Changing an antibody Fv against an AlpA family regulator

The target is an AlpA family transcriptional regulator from Hyphomicrobiales: MPDSSYNVPTLVSLNEACRMTSMSRSMLNRYRAEGRFPVAVELGDRRVAFVRSEVVEWIQAKISARG

The starting Fv, with heavy (HC) and light (LC) chains each numbered sequentially: VH: QVQLPESGPRLVKPSETLSLTCSVSGESINNDELQWTWIRQHPGKGLEWIGNINAFGLTAYSPSLKTRLTISIDTSKNQFYLRLNSATAADTAVYYCARGGAIFIRGIYVGYAIDVWGQGTTVTVSS VL: DIVMTQSPLSLPVTPGEPASISCRSSQSLLDDNGIIYLDWYLQKPGQSPQLLIYLVSNRFSGVPDRFSGSGSGTYFTLKISRVEAEDVGVYYCMQSYDFPDTFGQGTKVEIK

Here is the predicted structure of the unmutated complex.
Amino acid sequence: MPDSSYNVPTLVSLNEACRMTSMSRSMLNRYRAEGRFPVAVELGDRRVAFVRSEVVEWIQAKISARG
Amino acid sequence: QVQLPESGPRLVKPSETLSLTCSVSGESINNDELQWTWIRQHPGKGLEWIGNINAFGLTAYSPSLKTRLTISIDTSKNQFYLRLNSATAADTAVYYCARGGAIFIRGIYVGYAIDVWGQGTTVTVSS
Amino acid sequence: DIVMTQSPLSLPVTPGEPASISCRSSQSLLDDNGIIYLDWYLQKPGQSPQLLIYLVSNRFSGVPDRFSGSGSGTYFTLKISRVEAEDVGVYYCMQSYDFPDTFGQGTKVEIK
């Protein structure tokens, strides 16, 4: 039986996503509203998080696209 | 144990570039959960955040220094760097490199706190 | 920039007595997840700063339980329940809510 702990995605807060991308909160939220950032996981009561691996992939894609 | 010694010239002439190296030991700098940080302290004054860099090479800079500031990282040497162009006497300070350690609360990475500090190196900008 | 304002700037203390330091931010440090991005650091004489409290009230590893943090919104307090001689130094609050990270001016705690 696979251990379900291996498949649990790691989540990051909005603050952490800003730190990972070096973007301000206002810039990151503008990207979200424009559909230019990974879709958030809603945690209830307007609380949101992001799948860390999706944020990493997004960063890597942006780095690759500039060149 | 993780250590963050700062190195570089202690005396810098006005208009020249202030350059410092932080040599990370006890762990790999190539860790995308961490932020590598520069902070300074002017004589008799408080702490001022300069900026940080992550393992992706992405930087955030203090707006007051941004036009003169470059922070860079070399994962193969396990080092990160500070360059501050066009130095003036106002840049005289103790410079610290530091680590932003990831904070994990209830299944979520929520940010960083500066949990490891270098010993500090004094840089004087003077004729 | 988020301005962090500490009070008092100088705090003479008697060993064994409580001490309290306040910090105000120019805007809320609370995010959508209920996390408040306010940390406390201590710089002992002749030393580098060290982390004391992160995210308002969490003691960093090795920090004695006589240190506690509290607050919400824009007003935060660091308390030392019984001051000891090794607690002297300059205490800084810092916000990591939004770039640039900013420190308070520092509160110098010294034995009177």

All structures and outcomes here come from a model that predicts the complex and scores its interface, not from experiments.

Round 1 tries HC Q35S with LC D101L and gives a better predicted binder. HC Gln35 hydrogen bonds to the backbone of target Arg19, whereas the shorter serine bonds to its side chain, and the HC Leu34 backbone gains a bond to it too. LC Leu101 gives up the aspartate's salt bridge to that arginine. Target Arg19 seems to settle toward the heavy chain, though neither change can be credited alone. Both carry forward.

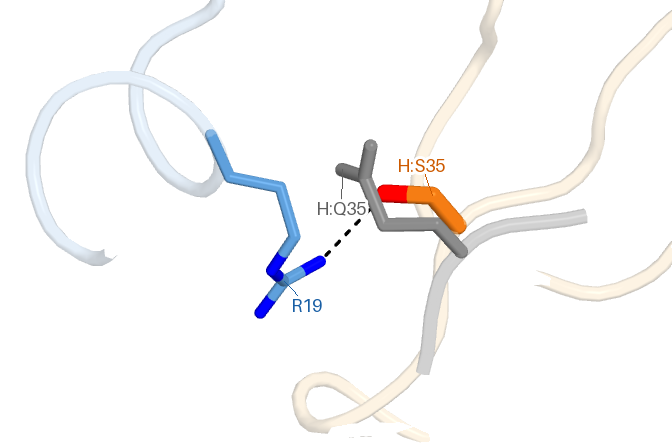
HC Q35S beside target Arg19, with the old side chain gray, the new one orange and the target blue. The close-ups each come from a single predicted structure, whose polar contacts are dashed; the text follows the consensus of the predictions, so the two can differ.

Round 2, HC Y112D with LC D31Y, is far inferior by the score. HC Tyr112 rests against target Arg19 and LC Asp31 pairs with target Arg25 in the running best, but the variant cannot be placed reliably. Losing both an aromatic surface and a charge partner for these arginines may be the cause.

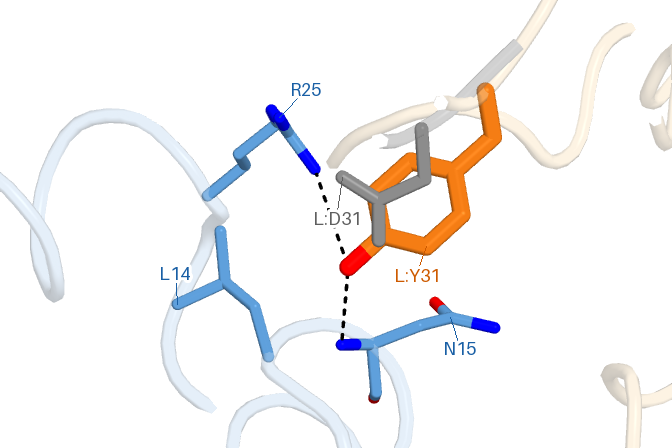
LC D31Y with target Leu14, Asn15 and Arg25.

In round 3, HC S35T/Y112F with LC Y97S/D98Y makes a much poorer predicted binder. The original HC pair holds target Arg19, while the LC pair lies against target Arg25. No dependable complex emerges, so disruption around these arginines is plausible, but the responsible change is unknown.

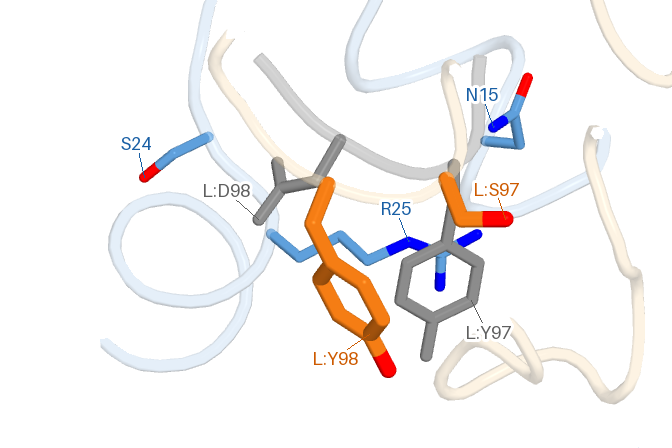
LC Y97S/D98Y, overlaid on the earlier design's pose, with target Asn15, Ser24 and Arg25.

Round 4 combines HC T59S/Y109H/V110P with LC D31Y and is far inferior by the score. In the running best, the backbones of HC Tyr109 and Val110 bond to the target stretch from Leu11 to Ser13. Proline lacks an amide hydrogen and restricts the backbone, so it could upset that pairing. The charge partner of target Arg25 also goes again. With the new binding geometry uncertain, both are only suspects.

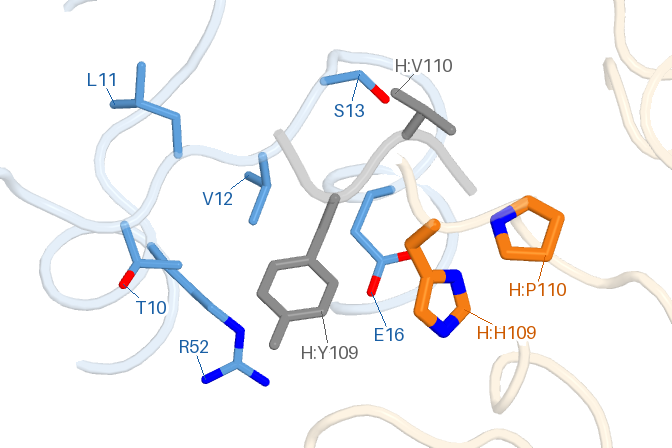
HC Y109H/V110P with target Thr10, Leu11, Val12, Ser13, Glu16 and Arg52.

Round 5 brings HC G100A/G101K/R106D/Y112F, which is superior by the score. HC positions 100, 101 and 106 make no lasting target contact before or after, and HC Phe112 lies against target Arg19 as the tyrosine does. Elsewhere, HC Ser35 gains packing on that arginine, HC Asn54 bonds to its backbone, and HC Tyr109 adds a backbone bond to target Ser13. Replacing two glycines may steady the loop, but no change is isolated. All four join the running best.

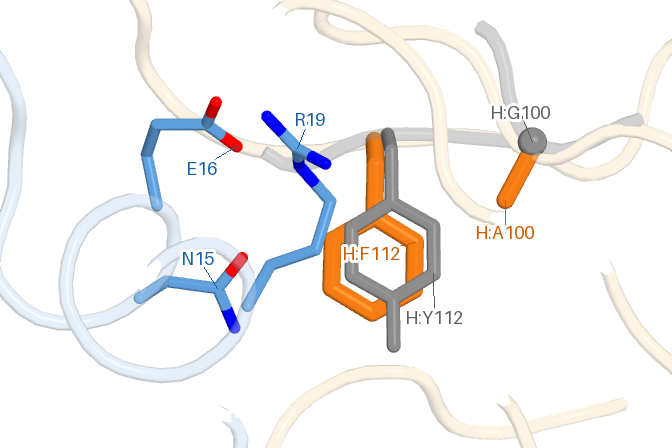
HC G100A/Y112F with target Asn15, Glu16 and Arg19.

With HC E33A/N54L and LC S96H/F99H, round 6 yields a much poorer predicted binder. Leucine cannot reproduce the bonds from HC Asn54 to the backbone of target Arg19 and Met20, and histidine is more polar than LC Phe99, which covers target Arg19 and Ser22. These are possible costs only, since the model finds no convincing arrangement.

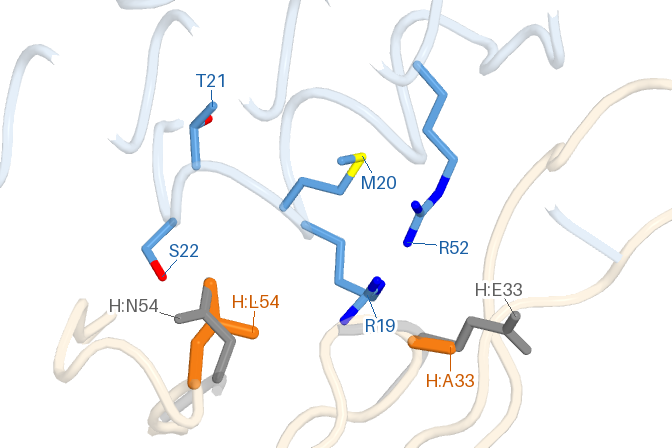
HC E33A/N54L near target Arg19, Met20, Thr21, Ser22 and Arg52.

Round 7, HC K101R with LC S96T, is about level by the score. HC position 101 stays positive and makes no lasting contact, and LC Thr96 keeps the serine's bond to target Asn15. That bond uses the binder's backbone, which probably explains why a similar side chain is tolerated. Neither change is kept.

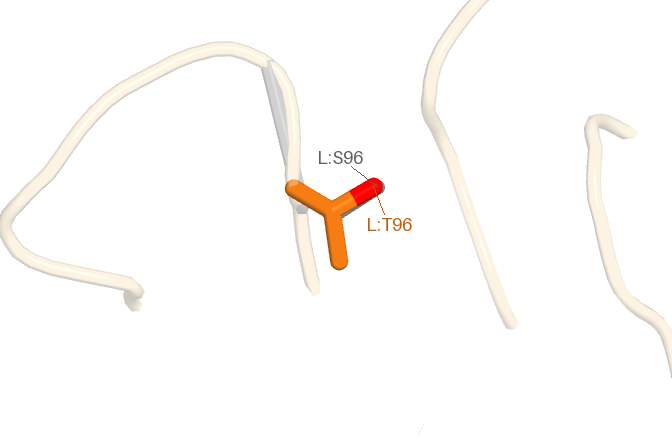
LC S96T, with no target residue near enough to draw.

Round 8 tests HC N54S with LC D98T, and predicted binding is essentially unchanged. HC Ser54 loses the asparagine's bonds to the target backbone, while LC Thr98 still bonds to the backbone of target Arg25 but no longer packs against it. Apparently neither those HC bonds nor the LC Asp98 charge is indispensable. The running best stays.

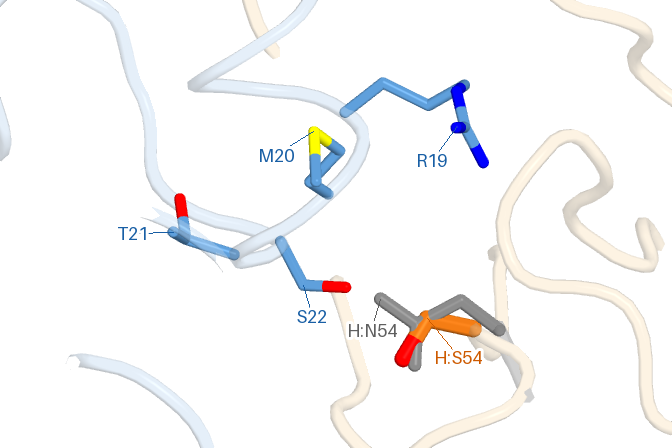
HC N54S beside target Arg19, Met20, Thr21 and Ser22.

HC G107R with LC Y37L, in round 9, gives a comparable predicted binder. HC Arg107 loses the glycine's backbone pairing with target Leu11 and only grazes it. LC Leu37 packs against target Asn15 as the tyrosine does, and HC Phe112 and LC Asp31 gain contacts with that asparagine. The gains may offset the loss, and the pair is not adopted.

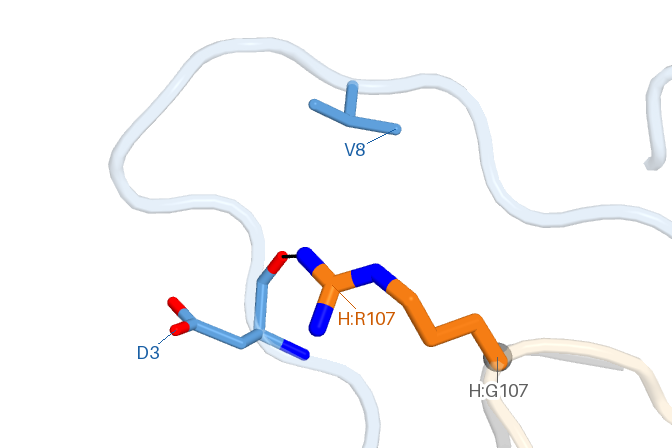
HC G107R with target Asp3 and Val8.

Round 10 applies HC S35Q/F104M/F112Y with LC D32S, and the result is far inferior by the score. HC Gln35 and Tyr112 are both starting residues. The ring still meets target Arg19, but the glutamine returns to bonding the arginine's backbone, and the HC Leu34 bond disappears. The other two changes alter only marginal contacts. This partial reversal of round 1 suggests that serine matters at HC 35, without proving it.

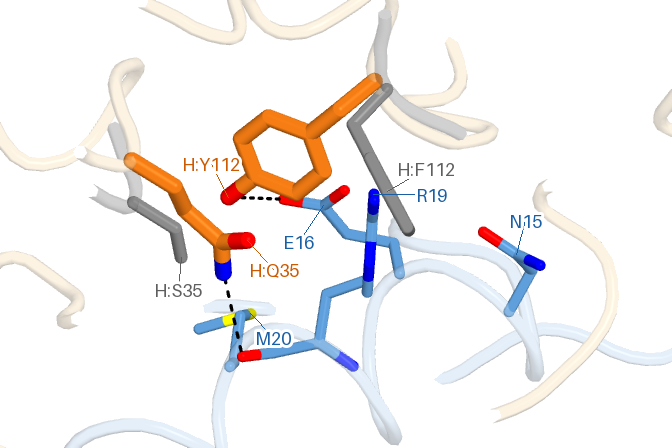
HC S35Q/F112Y with target Asn15, Glu16, Arg19 and Met20.

In round 11, HC F56W with LC N33W/Y37H/F99M roughly ties the running best. HC Trp56 extends the phenylalanine's hydrophobic contact from target Val56 and Ile59 to Met20 and Ile63, and LC Trp33 adds packing around target Leu43 and Arg47. However, LC Met99 leaves target Arg19, HC Asn54 loses its bond to that residue, and the LC Asp31 salt bridge goes. Extra packing brings no net predicted gain here, and nothing carries forward.

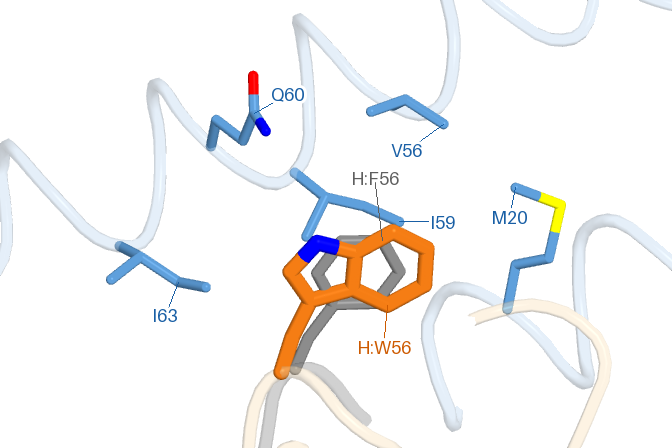
HC F56W with target Met20, Val56, Ile59, Gln60 and Ile63.

Round 12, HC S35Y/T59Q with LC N33R/Y97Q, produces a far poorer predicted binder. HC Tyr35 reaches target Glu16, Arg19 and Met20, but the serine's hydrogen bond to the arginine is gone, as are those from HC Asp32, Leu34 and Asn54. LC Gln97 bonds to target Arg25 without the tyrosine's packing. A bulky ring at HC 35 plausibly crowds the arginine's polar pocket.

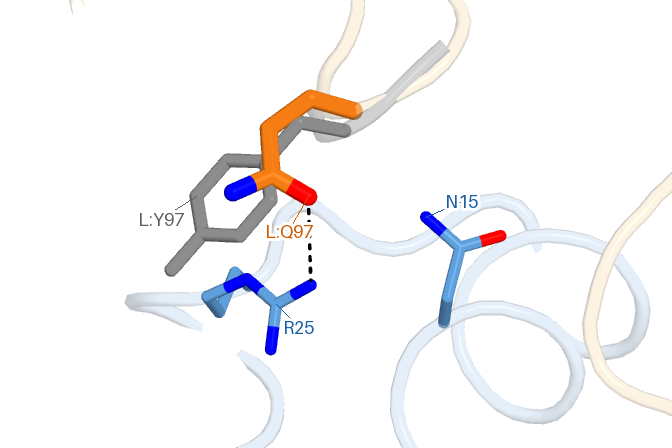
LC Y97Q with target Asn15 and Arg25.

Round 13 introduces HC S35D/A102K/G111L with LC Y37A and is greatly inferior by the score. Aspartate might look a natural partner for target Arg19, but HC Lys102 adds bulk and positive charge nearby. HC Leu111 replaces a glycine skimming target Ser13, Asn15 and Glu16, and LC Ala37 removes the ring against that asparagine. Crowding is a reasonable guess, though there is no trustworthy pose to check.

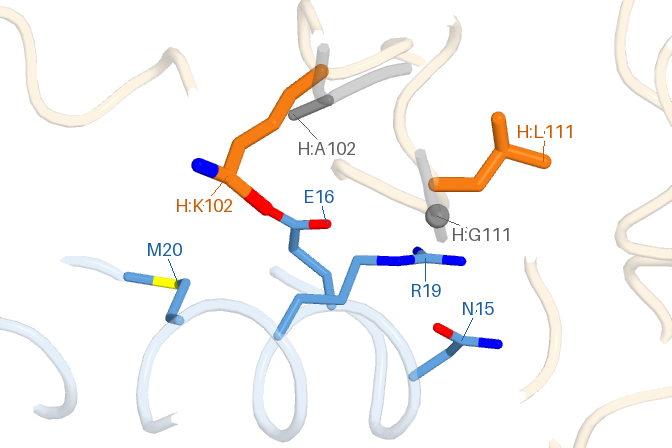
HC A102K/G111L near target Asn15, Glu16, Arg19 and Met20.

For round 14, HC L34Y/G107S with LC Y37I/F99E is a much poorer predicted binder. The two HC positions lose their backbone bonds to target Arg19 and Leu11, respectively, and LC Glu99 meets target Ser24 instead of Arg19 and Ser22. The binder shifts, and HC Ser35 lets go of the arginine. Even a backbone contact may depend on the side chain that positions it.

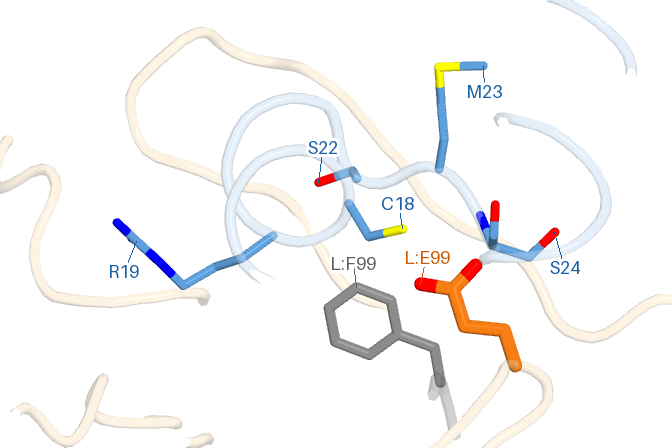
LC F99E with target Cys18, Arg19, Ser22, Met23 and Ser24.

Round 15 makes HC L58R/G111T, which proves far inferior by the score. HC Leu58 rests on target Thr21 and bonds through its backbone to target Ser22. Arginine puts a charge at that packing site, while threonine adds a branched side chain where HC Gly111 passes close to the target. Either could hurt, and the modelled complex is too uncertain to say which.

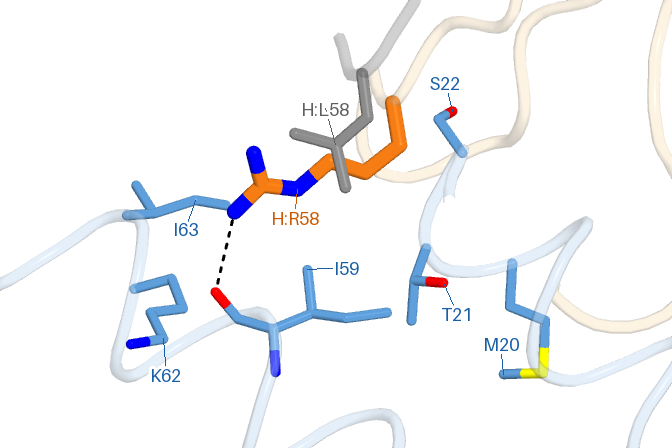
HC L58R with target Met20, Thr21, Ser22, Ile59, Lys62 and Ile63.

Round 16 pairs HC L34W with LC F99L, giving a far poorer predicted binder. HC Trp34 loses the backbone bond to target Arg19, LC Leu99 moves to target Ser24, and HC Ser35 again releases the arginine. The resemblance to round 14 implicates a large ring at HC 34, the loss of LC Phe99, or both, although methionine at LC 99 is tolerated in round 11.

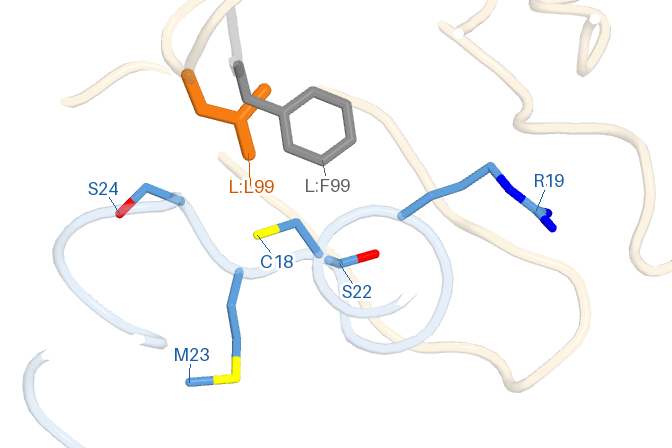
LC F99L with target Cys18, Arg19, Ser22, Met23 and Ser24.

The overall best is the round 5 design, a far better predicted binder than the start, carrying HC Q35S/G100A/G101K/R106D/Y112F and LC D101L: VH: QVQLPESGPRLVKPSETLSLTCSVSGESINNDELSWTWIRQHPGKGLEWIGNINAFGLTAYSPSLKTRLTISIDTSKNQFYLRLNSATAADTAVYYCARAKAIFIDGIYVGFAIDVWGQGTTVTVSS VL: DIVMTQSPLSLPVTPGEPASISCRSSQSLLDDNGIIYLDWYLQKPGQSPQLLIYLVSNRFSGVPDRFSGSGSGTYFTLKISRVEAEDVGVYYCMQSYDFPLTFGQGTKVEIK

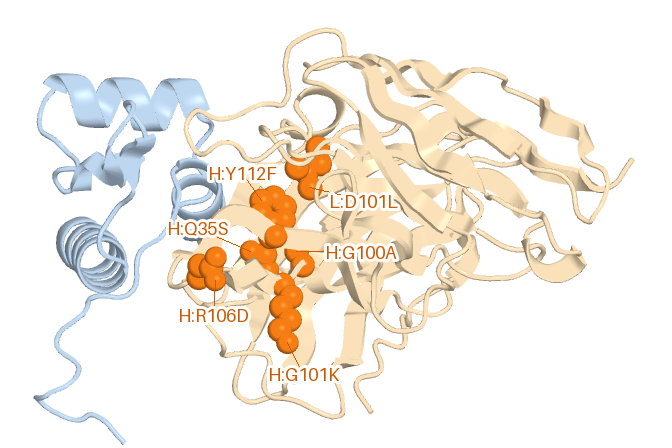
The whole final complex, with the target pale blue, the binder pale orange and side chains that differ from the start as orange spheres.

Above all, the predictions favor a close-fitting pocket for target Arg19: a small hydrogen-bonding serine at HC 35, backbone bonds from HC Asp32 and Leu34, an aromatic ring at HC 112, and phenylalanine, or perhaps methionine, at neighboring LC 99. A salt bridge from LC 101 is not required. Every variant seen to lose the HC Leu34 bond is a much poorer predicted binder, though each carries several changes.

Around that pocket, they favor HC Tyr109 and Val110 bonding through their backbones along target Leu11 to Ser13, an acidic HC Asp32 against target Arg52, an aromatic at HC 56 on target Val56 and Ile59, nonpolar HC Leu58 on target Thr21, and the LC Tyr97 ring on target Arg25. HC 54 and 107 and LC 37, 96 and 98 accept some substitutions without predicted gain. On the evidence of combined changes, the things to avoid are large rings at HC 34, bulkier residues at HC 35, 102 or 111, proline at HC 110, and new contacts that come at the expense of the pocket for target Arg19.